# Designing a nanobody against a Cohnella nanjingensis minor capsid protein

A leucine in a loop, flanked by strands rich in glutamate, was the landmark of this site: a hydrophobic side chain with acidic neighbours. It belonged to a minor capsid protein from Cohnella nanjingensis, of which the sequence below may be one domain. The binder was a 114-residue nanobody (VHH). All structures and binding changes described here were calculated, and only experiments could confirm them.

Target sequence: MRERHVRWNIAQNPVEILLERTSKVRAGGGYRDEKSSHGPFTVRIYMASSAGANEKSSTVGTKNVSATFSLLADASADIRAGTDVTDRFEAAGVGSFEVSDVVPIMLQGEICGYQVKLEKVT

Starting nanobody: DVQLQESGGGLVQAGGSLRLSCAASGSISSFFQVGWWRQAPGKEREFVARISSSGDTLLADSVKGRFTISIDSAENTLALQMNRLKPEDTAVYYCFAYGRRVYWGQGTQVTVSS

Backbone model:
């Protein structure tokens, strides 16, 4: 999917988000959290029912049919997931989310956008 | 649609203070957060401060201890108190509100002379 097709897809149901990023940084003999704000990014948020998808549940201690949320972003969006960084945002009418994974959409060795996995926080 | 209008910008000497205000056409308490970004000439827009609907605040490290963000619910206004201003604080300051989308004001110029 080319970058212009990614942008066109986002434009069909766009949402603006501001990311609140918590980063673990070394400070003295330990870690502290530093918070920052990133964006805004224009993205598309969508949901797939796990009952209608061929999805294996990875939730330990809870076996449920649950909705999964994903996000499509263009290549300019600096959205991160990892052990040392946590991105969170709120989307009106949808909820509060934490970014769990960021997968680049590649064409001919270039990033055209990102497919982002979300965990609903509340 | 929400409209935001900044005021209170101007020219001030280094070490001085300014208070920016932002009037909103919709209820400020209905947003996830409201706050301020700024843009210096030739630079990208950068985060300054925000206050959440629960009253929790976040300030950029570069302004922490010098700037204070507040909401006046009765006047439905957002304020940024800027103390101990430095020349590097020179920028256009934009009010923002984050709800169904990010709404922006038109900006107010702050210039800090040495």
């Amino acid at each position: 999917m080319r970058e212009r097709h990614v942008r066109w897809n986002i434009a069909q149901n766009p949402v603006e988000i501001l990311l609140e990023r918590t980063s673990k940084v070394r400070a003295g003999g330990g870690y502290r959290d530093e918070k920052s704000s990133h964006g805004p990014f224009t993205v598309r948020i969508y949901m797939a029912s796990s009952a209608g998808a061929n999805e294996k549940s990875s939730t330990v201690g809870t076996k449920n049919v649950s909705a999964t949320f994903s996000l499509l972003a263009d290549a300019s969006a600096d959205i991160r997931a990892g052990t040392d960084v946590t991105d969170r945002f709120e989307a009106a009418g949808v909820g509060s989310f934490e970014v769990s994974d960021v997968v680049p959409i590649m064409l001919q060795g270039e990033i055209c956008g990102y497919q982002v996995k979300l965990e609903k926080v509340t | 649609d929400v409209q935001l209008q900044e005021s209170g910008g101007g020219l001030v000497q280094a070490g001085g203070s300014l208070r920016l205000s932002c009037a909103a056409s919709g209820s400020i308490s209905s947003f996830f957060q409201v706050g301020w970004w700024r843009q210096a000439p030739g630079k990208e827009r950068e985060f300054v401060a925000r206050i959440s609907s629960s009253g929790d605040t976040l300030l950029a490290d570069s302004v922490k201890g010098r700037f204070t963000i507040s909401i006046d619910s009765a006047e439905n206004t957002l304020a940024l108190q800027m103390n101990r201003l430095k020349p590097e604080d020179t920028a256009v300051y934009y009010c923002f509100a984050y709800g169904r989308r990010v709404y922006w004001g038109q900006g107010t110029q702050v210039t800090v002379s040495s």

Residues are numbered sequentially along each chain, not by an antibody scheme. In the starting model, the nanobody's CDR3 lay against target E16, I17 and L18, its CDR1 met target E90, A91 and A92, and its CDR2 and framework reached target E20 and the stretch from E34 to P40. Each trial made replacements in the incumbent, the best design up to that point, and was compared with it.

## Trial 1: R50→S/R100→T

Binder R50, in CDR2, formed a salt bridge with target E20, while R100, in CDR3, rested against target A92. Computed binding went down sharply, and the starting design remained the incumbent. The variant had no reliable bound position. Serine cannot supply the charge that paired with E20, a plausible cost, but the effects of the two replacements could not be separated.

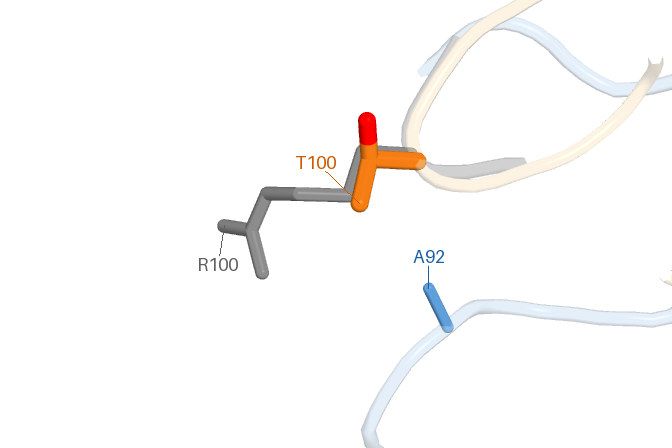
R100→T near target A92, with the old side chain in gray, the new one in orange and the target in blue. Only one of the repeated predictions is pictured each time, with dashes for its possible hydrogen bonds; the text follows the consensus of the predictions, so the two can differ.

## Trial 2: Y98→Q/R101→F

In CDR3, Y98 lay against target I17 and L18 and hydrogen-bonded to the backbone of target L18 and E90. Binder R101 only grazed target E16. The pair sent computed binding up by a large margin, and this variant became the incumbent.

Q98 now hydrogen-bonded to the backbone of target E16 and E90 while still touching L18, and F101 settled against target P14 and E16. Between them, binder R100 gained hydrogen bonds to target N13 and the P14 backbone, plus contact with V15. A slim amide suits exposed backbone groups, and an aromatic ring stacks well on proline, so both replacements may have helped seat the loop.

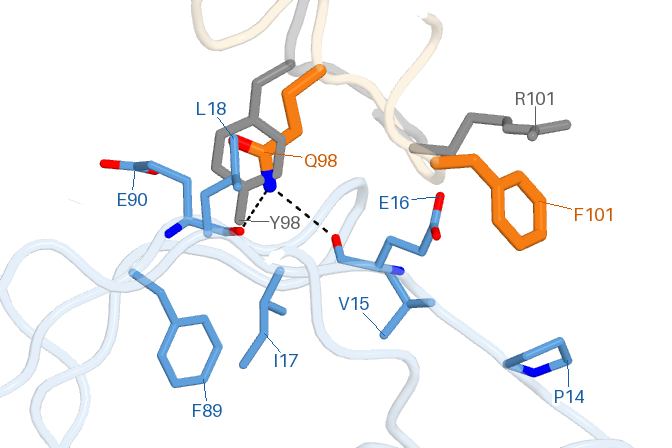
Y98→Q/R101→F with target P14 through L18, F89 and E90.

## Trial 3: I28→L/S52→D

Neither I28 in CDR1 nor S52 in CDR2 had any lasting contact with the target. Computed binding went up, and both replacements were carried forward. L28 and D52 also stayed clear of the target, and the only new contact was between binder R100 and target A92. The contacts did not really explain the gain.

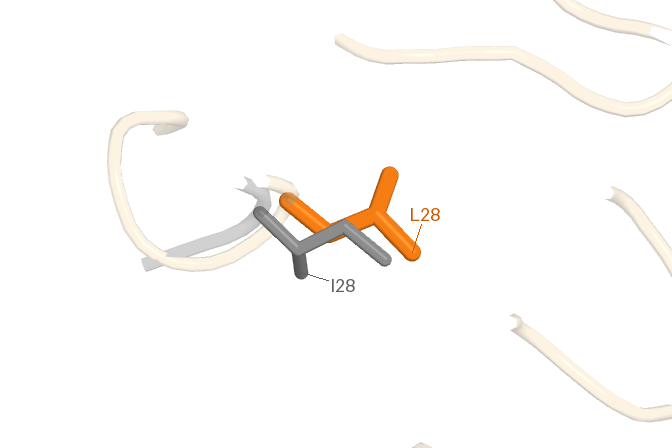
I28→L, with no target residue near enough to be drawn.

## Trial 4: G99→F/V102→I

G99, in CDR3, lightly brushed target E16 and A92. Nearby, binder V102 made a backbone hydrogen bond to target E16 and leaned on E16, L18 and P40. With these replacements computed binding went down, so neither was kept.

I102 reproduced the valine's contacts and F99 reached target A92, but binder Q98 lost touch with target L18. The added bulk, or the loss of glycine's flexibility, may have disturbed the loop.

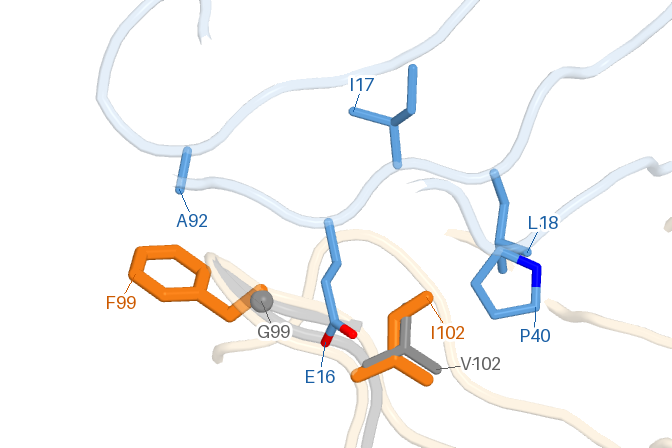
G99→F/V102→I with target E16, I17, L18, P40 and A92.

## Trial 5: F32→E/R100→L

F32, in CDR1, covered target E90, A91 and A92. Binder R100 hydrogen-bonded to target N13 and the P14 backbone, touched V15 and A92, and paired backbone to backbone with E16. The result was a steep drop in computed binding, and the incumbent stood.

No convincing complex emerged. Glutamate would bring a negative charge to a patch of alanines beside target E90, and leucine cannot form arginine's side-chain hydrogen bonds. Either could have been responsible.

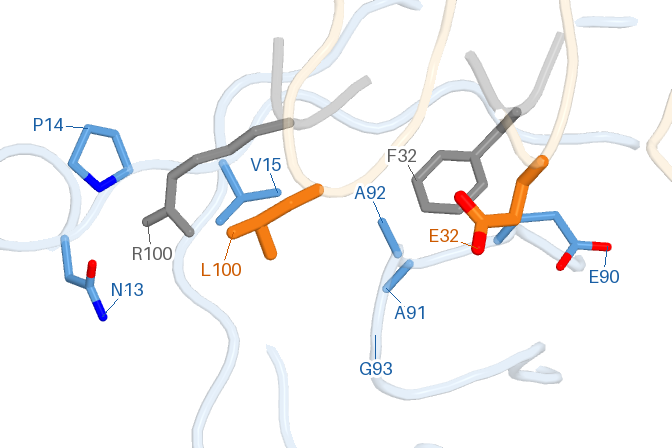
F32→E/R100→L with target N13 through V15 and E90 through G93.

## Trial 6: R50→H/L58→Y

Both positions were in CDR2, where R50 paired with target E20 and L58 lay along target K35. Computed binding fell far below the incumbent's, and the pair was dropped. The placement of the variant was too uncertain to read contacts from. Histidine is shorter than arginine and mostly uncharged, so it probably could not sustain the salt bridge, although the larger tyrosine may also have fitted poorly.

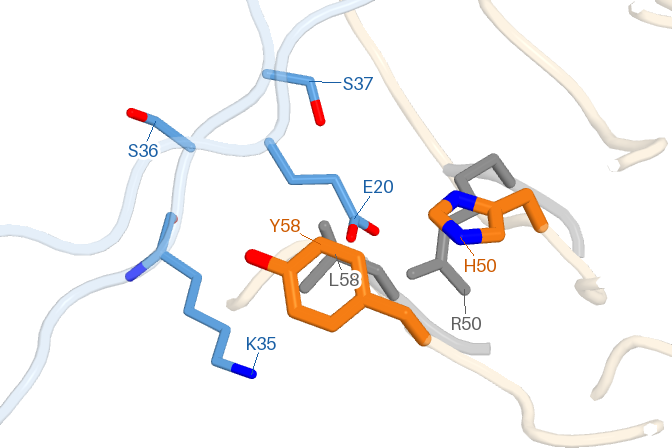
R50→H/L58→Y with target E20, K35, S36 and S37.

## Trial 7: Q98→N/R100→I

Binder Q98 linked the backbone of target E16 and E90 and touched L18, while R100 ran along target N13 through E16 and met A92. These replacements took computed binding down a long way and were discarded.

N98 only skimmed target E90, and I100 only skimmed A92. Binder F101 also left target P14, while framework W37 picked up contacts with target L18, G39 and P40. Asparagine, one carbon shorter than glutamine, may have been unable to span the gap, but isoleucine could equally have unseated the loop.

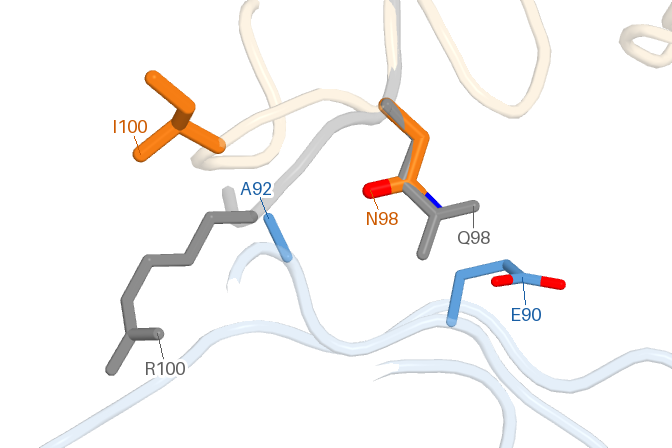
Q98→N/R100→I near target E90 and A92, with the old binder laid onto the new pose.

## Trial 8: R100→V

This replacement stood alone, at the CDR3 arginine that bonded to target N13, P14 and E16 and touched V15 and A92. Computed binding went down, leaving the incumbent in place.

The nanobody shifted, and V100 made only glancing contact with target A92 and G93. Binder Q98 lost its bond to the target E16 backbone, and binder F32 slipped off target A91 and A92. Position 100 therefore appeared to help hold the whole binder in register.

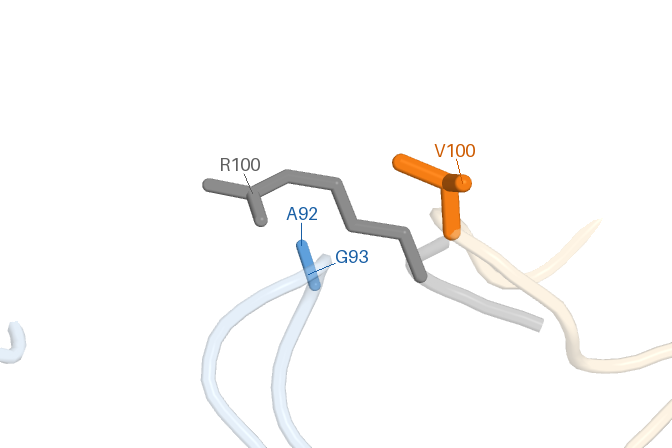
R100→V near target A92 and G93, with the old binder superimposed on the new pose.

## Trial 9: F96→M/Q98→Y

In CDR3, F96 rested on target L18, and Q98 touched the same leucine while bonding to the backbone of target E16 and E90. Down went computed binding, and the incumbent was retained.

M96 still met target L18. Y98 resumed its original contacts, bonding to the backbone of target L18 and E90 but not E16. This suggested that glutamine's link to E16 was worth more than tyrosine's extra surface, though methionine may have contributed to the loss.

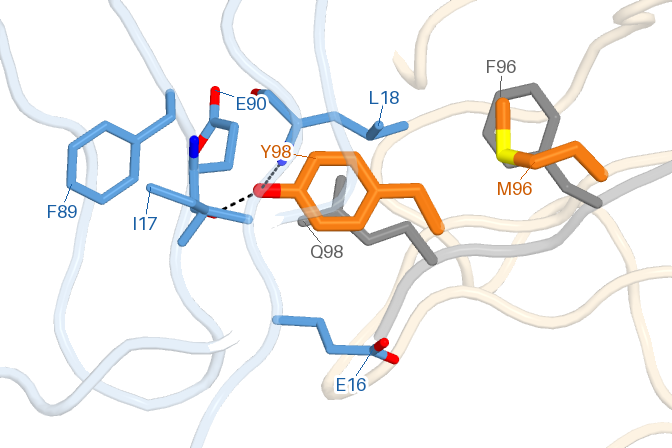
F96→M/Q98→Y with target E16, I17, L18, F89 and E90.

## Trial 10: F101→W

The ring of binder F101 lay against target P14 and E16. Computed binding held about level, and phenylalanine stayed. W101 touched the same residues, so this spot apparently had room for a larger aromatic ring but offered it nothing more.

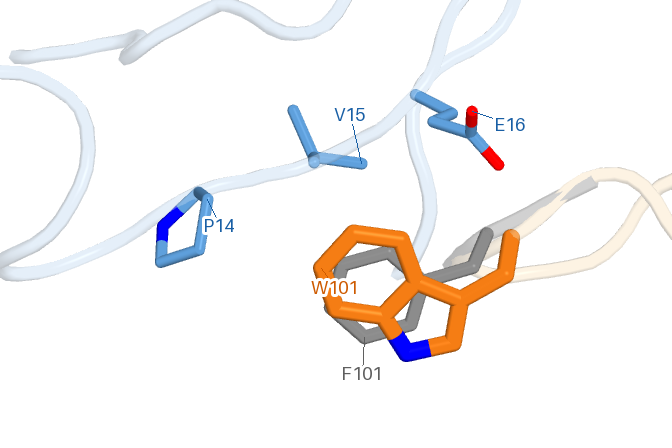
F101→W with target P14, V15 and E16.

## Trial 11: L58→F/R100→N

L58, in CDR2, contacted target K35, and R100, in CDR3, engaged target N13 through E16 as well as A92. A large fall in computed binding ruled the pair out. The model found no dependable way to dock this variant. As in trial 6, an aromatic residue at binder position 58 came with another replacement, so its own effect remained unknown.

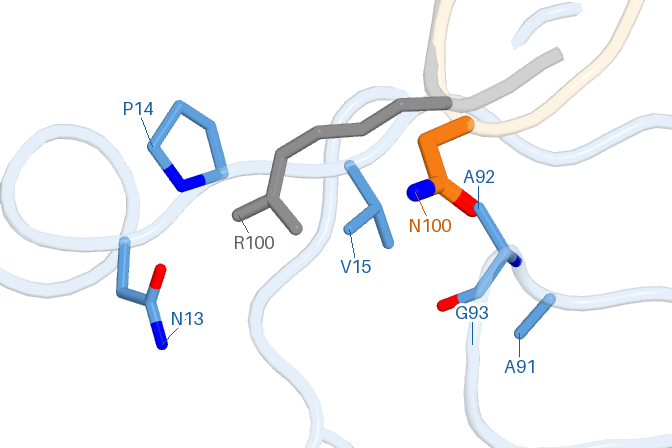
R100→N with target N13 through V15 and A91 through G93, the variant laid onto the earlier design's pose.

## Trial 12: F32→L

Binder F32 sat over target E90, A91 and A92. This single replacement moved computed binding up, making the variant the new incumbent.

L32 covered the same residues, and binder R100 gave up its contact with target A92. A smaller, more adaptable hydrophobic side chain may have fitted the alanine patch more comfortably, although no new contact accounted for the gain.

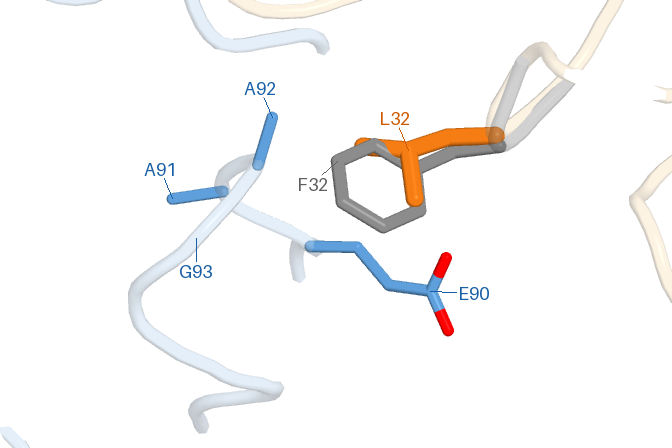
F32→L with target E90, A91, A92 and G93.

## Trial 13: Q98→F/F101→R

Binder Q98 bridged the backbone of target E16 and E90, and F101 lay on target P14 and E16. Computed binding went down heavily, and the incumbent was unchanged.

F98 touched target E16, I17 and L18 but made no hydrogen bonds, and R101 met E16 without reaching P14. A new bond between binder Q33 and target E20 did not compensate. The likely costs were the lost amide and the uncovered proline, in unknown proportion.

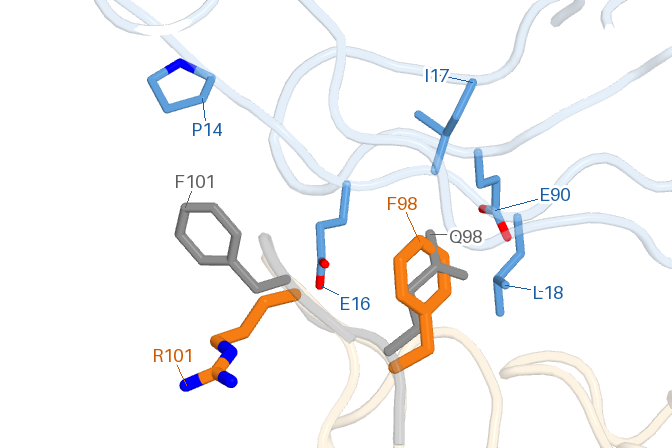
Q98→F/F101→R with target P14, E16, I17, L18 and E90.

## Trial 14: Q33→S/F101→L

Q33, in CDR1, was only marginally in contact with target L18, whereas binder F101 rested on target P14 and E16. The variant was set aside after computed binding went down.

S33 was just as peripheral as the glutamine. L101 kept target E16 but lost P14, and binder Q98 no longer bonded to the E16 backbone. That pointed to the missing aromatic ring as the likelier cause, without proving it.

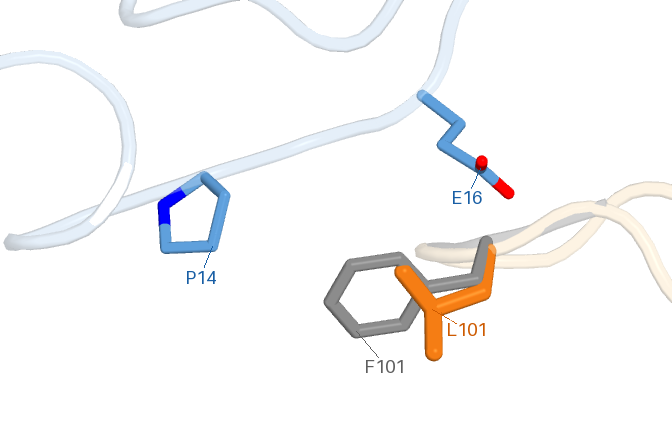
F101→L with target P14 and E16.

## Trial 15: R100→A

Binder R100 hydrogen-bonded to target N13 and the P14 backbone, lay on V15 and paired its own backbone with that of E16. Alanine brought computed binding far down and was not kept.

Like valine earlier, A100 merely brushed target A92 and G93, and binder Q98 lost its bond to target E16. Alanine has an ordinary backbone, yet the backbone pairing vanished too, suggesting that the side chain influenced where the loop lay.

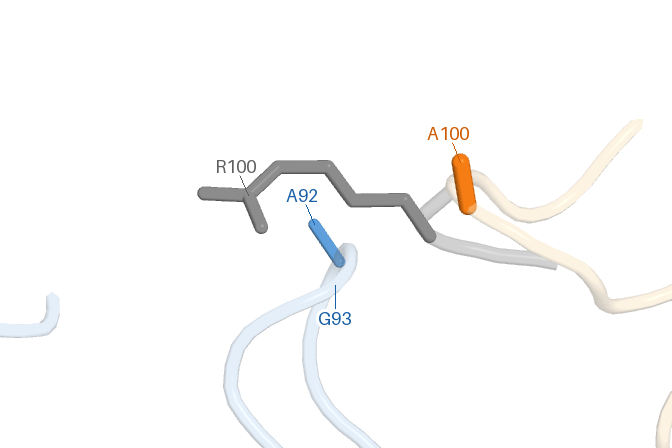
R100→A near target A92 and G93, with the old binder laid onto the new pose.

## Trial 16: R100→K/V102→D

Both CDR3 residues made backbone hydrogen bonds to target E16. R100 also reached target N13 through V15, and V102 nestled against target E16, L18 and P40. Computed binding dropped steeply, so the incumbent carried on.

No trustworthy bound arrangement was found. Aspartate would place a negative charge against a leucine, a proline and a glutamate, a poor match for each. Whether lysine alone could stand in for arginine was left open.

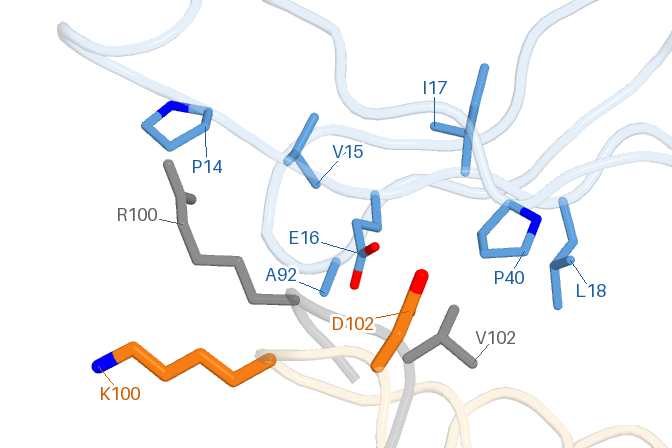
R100→K/V102→D with target P14 through L18, P40 and A92, the variant placed in the earlier design's pose.

## Trial 17: R50→H/R100→Y

Binder R50 supplied the salt bridge to target E20, and R100 the contacts along target N13 through E16. Replacing both drove computed binding far down, and the variant was rejected. Its position on the target was unresolved, as with the earlier variants lacking R50. That pattern suggested the salt bridge mattered, but R50 had never been replaced alone.

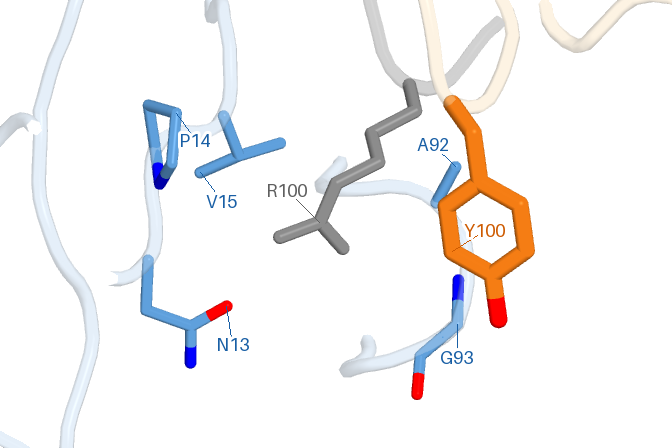
R100→Y with target N13, P14, V15, A92 and G93, the variant laid onto the earlier design's pose.

## Trial 18: F96→L/R100→S

In CDR3, F96 touched target L18, while R100 bonded to target N13, P14 and E16 and lay on V15. Computed binding was essentially unchanged, and the incumbent kept its place.

L96 stayed on target L18, now joined by binder W37. S100 lost the arginine's other contacts but preserved the backbone pairing with target E16, which valine, isoleucine and alanine had not. That pairing may have mattered more than the arginine side chain itself, though L96 could have offset a loss.

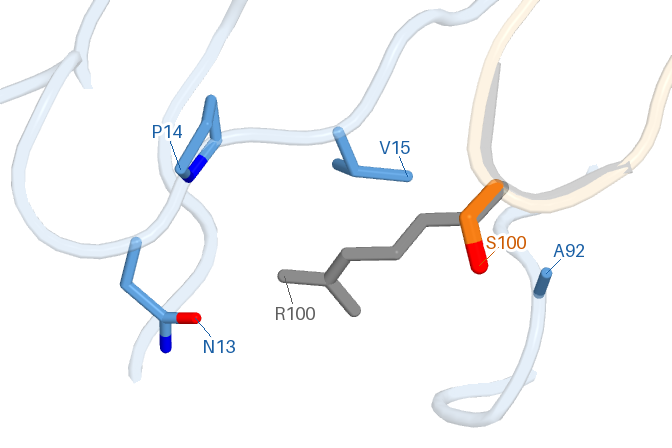
R100→S with target N13, P14, V15 and A92.

## Trial 19: F96→Y

Binder F96 had target L18 as its partner. Computed binding went neither up nor down appreciably, so phenylalanine remained. Y96 rested on the same leucine, and its hydroxyl apparently found nothing useful to bond with.

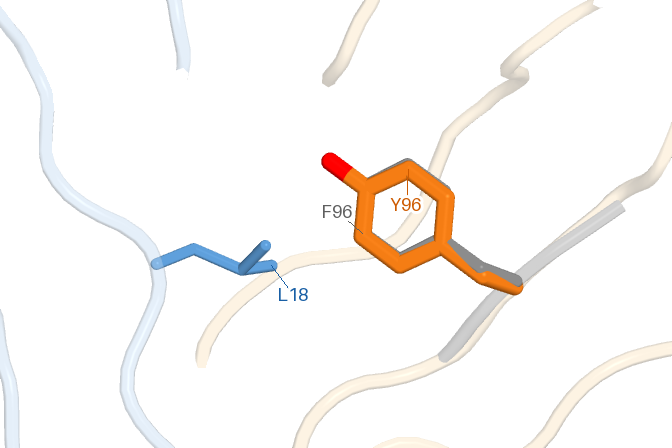
F96→Y with target L18.

## The best design and what the target wanted

The best design came from trial 12. It carried I28→L/F32→L/S52→D/Y98→Q/R101→F, its computed binding was far above that of the starting nanobody, and its interface was predicted with confidence.

Final nanobody: DVQLQESGGGLVQAGGSLRLSCAASGSLSSFLQVGWWRQAPGKEREFVARIDSSGDTLLADSVKGRFTISIDSAENTLALQMNRLKPEDTAVYYCFAQGRFVYWGQGTQVTVSS

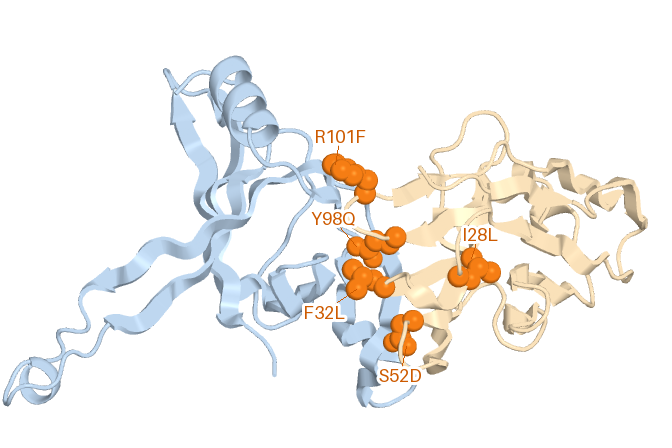
The whole final complex, with the target in pale blue, the binder in pale orange and the side chains that differ from the start as orange spheres.

Above all, the predictions favored a CDR3 aligned with the target strand around E16. Glutamine at binder position 98 tied the backbone of target E16 to that of E90, and variants with asparagine, tyrosine or phenylalanine there fared worse, each alongside another replacement. Position 100 needed a residue that preserved the backbone pairing with target E16: arginine did, as did serine in the company of L96. Position 101 favored an aromatic ring over target P14, and valine at 102 suited target L18 and P40. Position 96 was more forgiving, with phenylalanine, tyrosine and probably leucine all serving against target L18.

Outside CDR3, the predictions preferred leucine to phenylalanine at binder position 32, over target E90 through A92, and supported keeping binder R50 opposite target E20. Binder L58 lay on target E20 and K35. In the framework, binder W37, F47 and W104 covered target S37, H38 and P40, while binder D61 formed a salt bridge with target R32 despite sitting near the like-charged E34. These framework positions were never varied.

The clearest things to avoid were alanine and valine at binder position 100, each of which lowered computed binding by itself. On the weaker evidence of paired replacements, the predictions also argued against acidic side chains at binder positions 32 and 102, extra bulk at 99, and giving up either the positive charge at 50 or the aromatic ring at 101.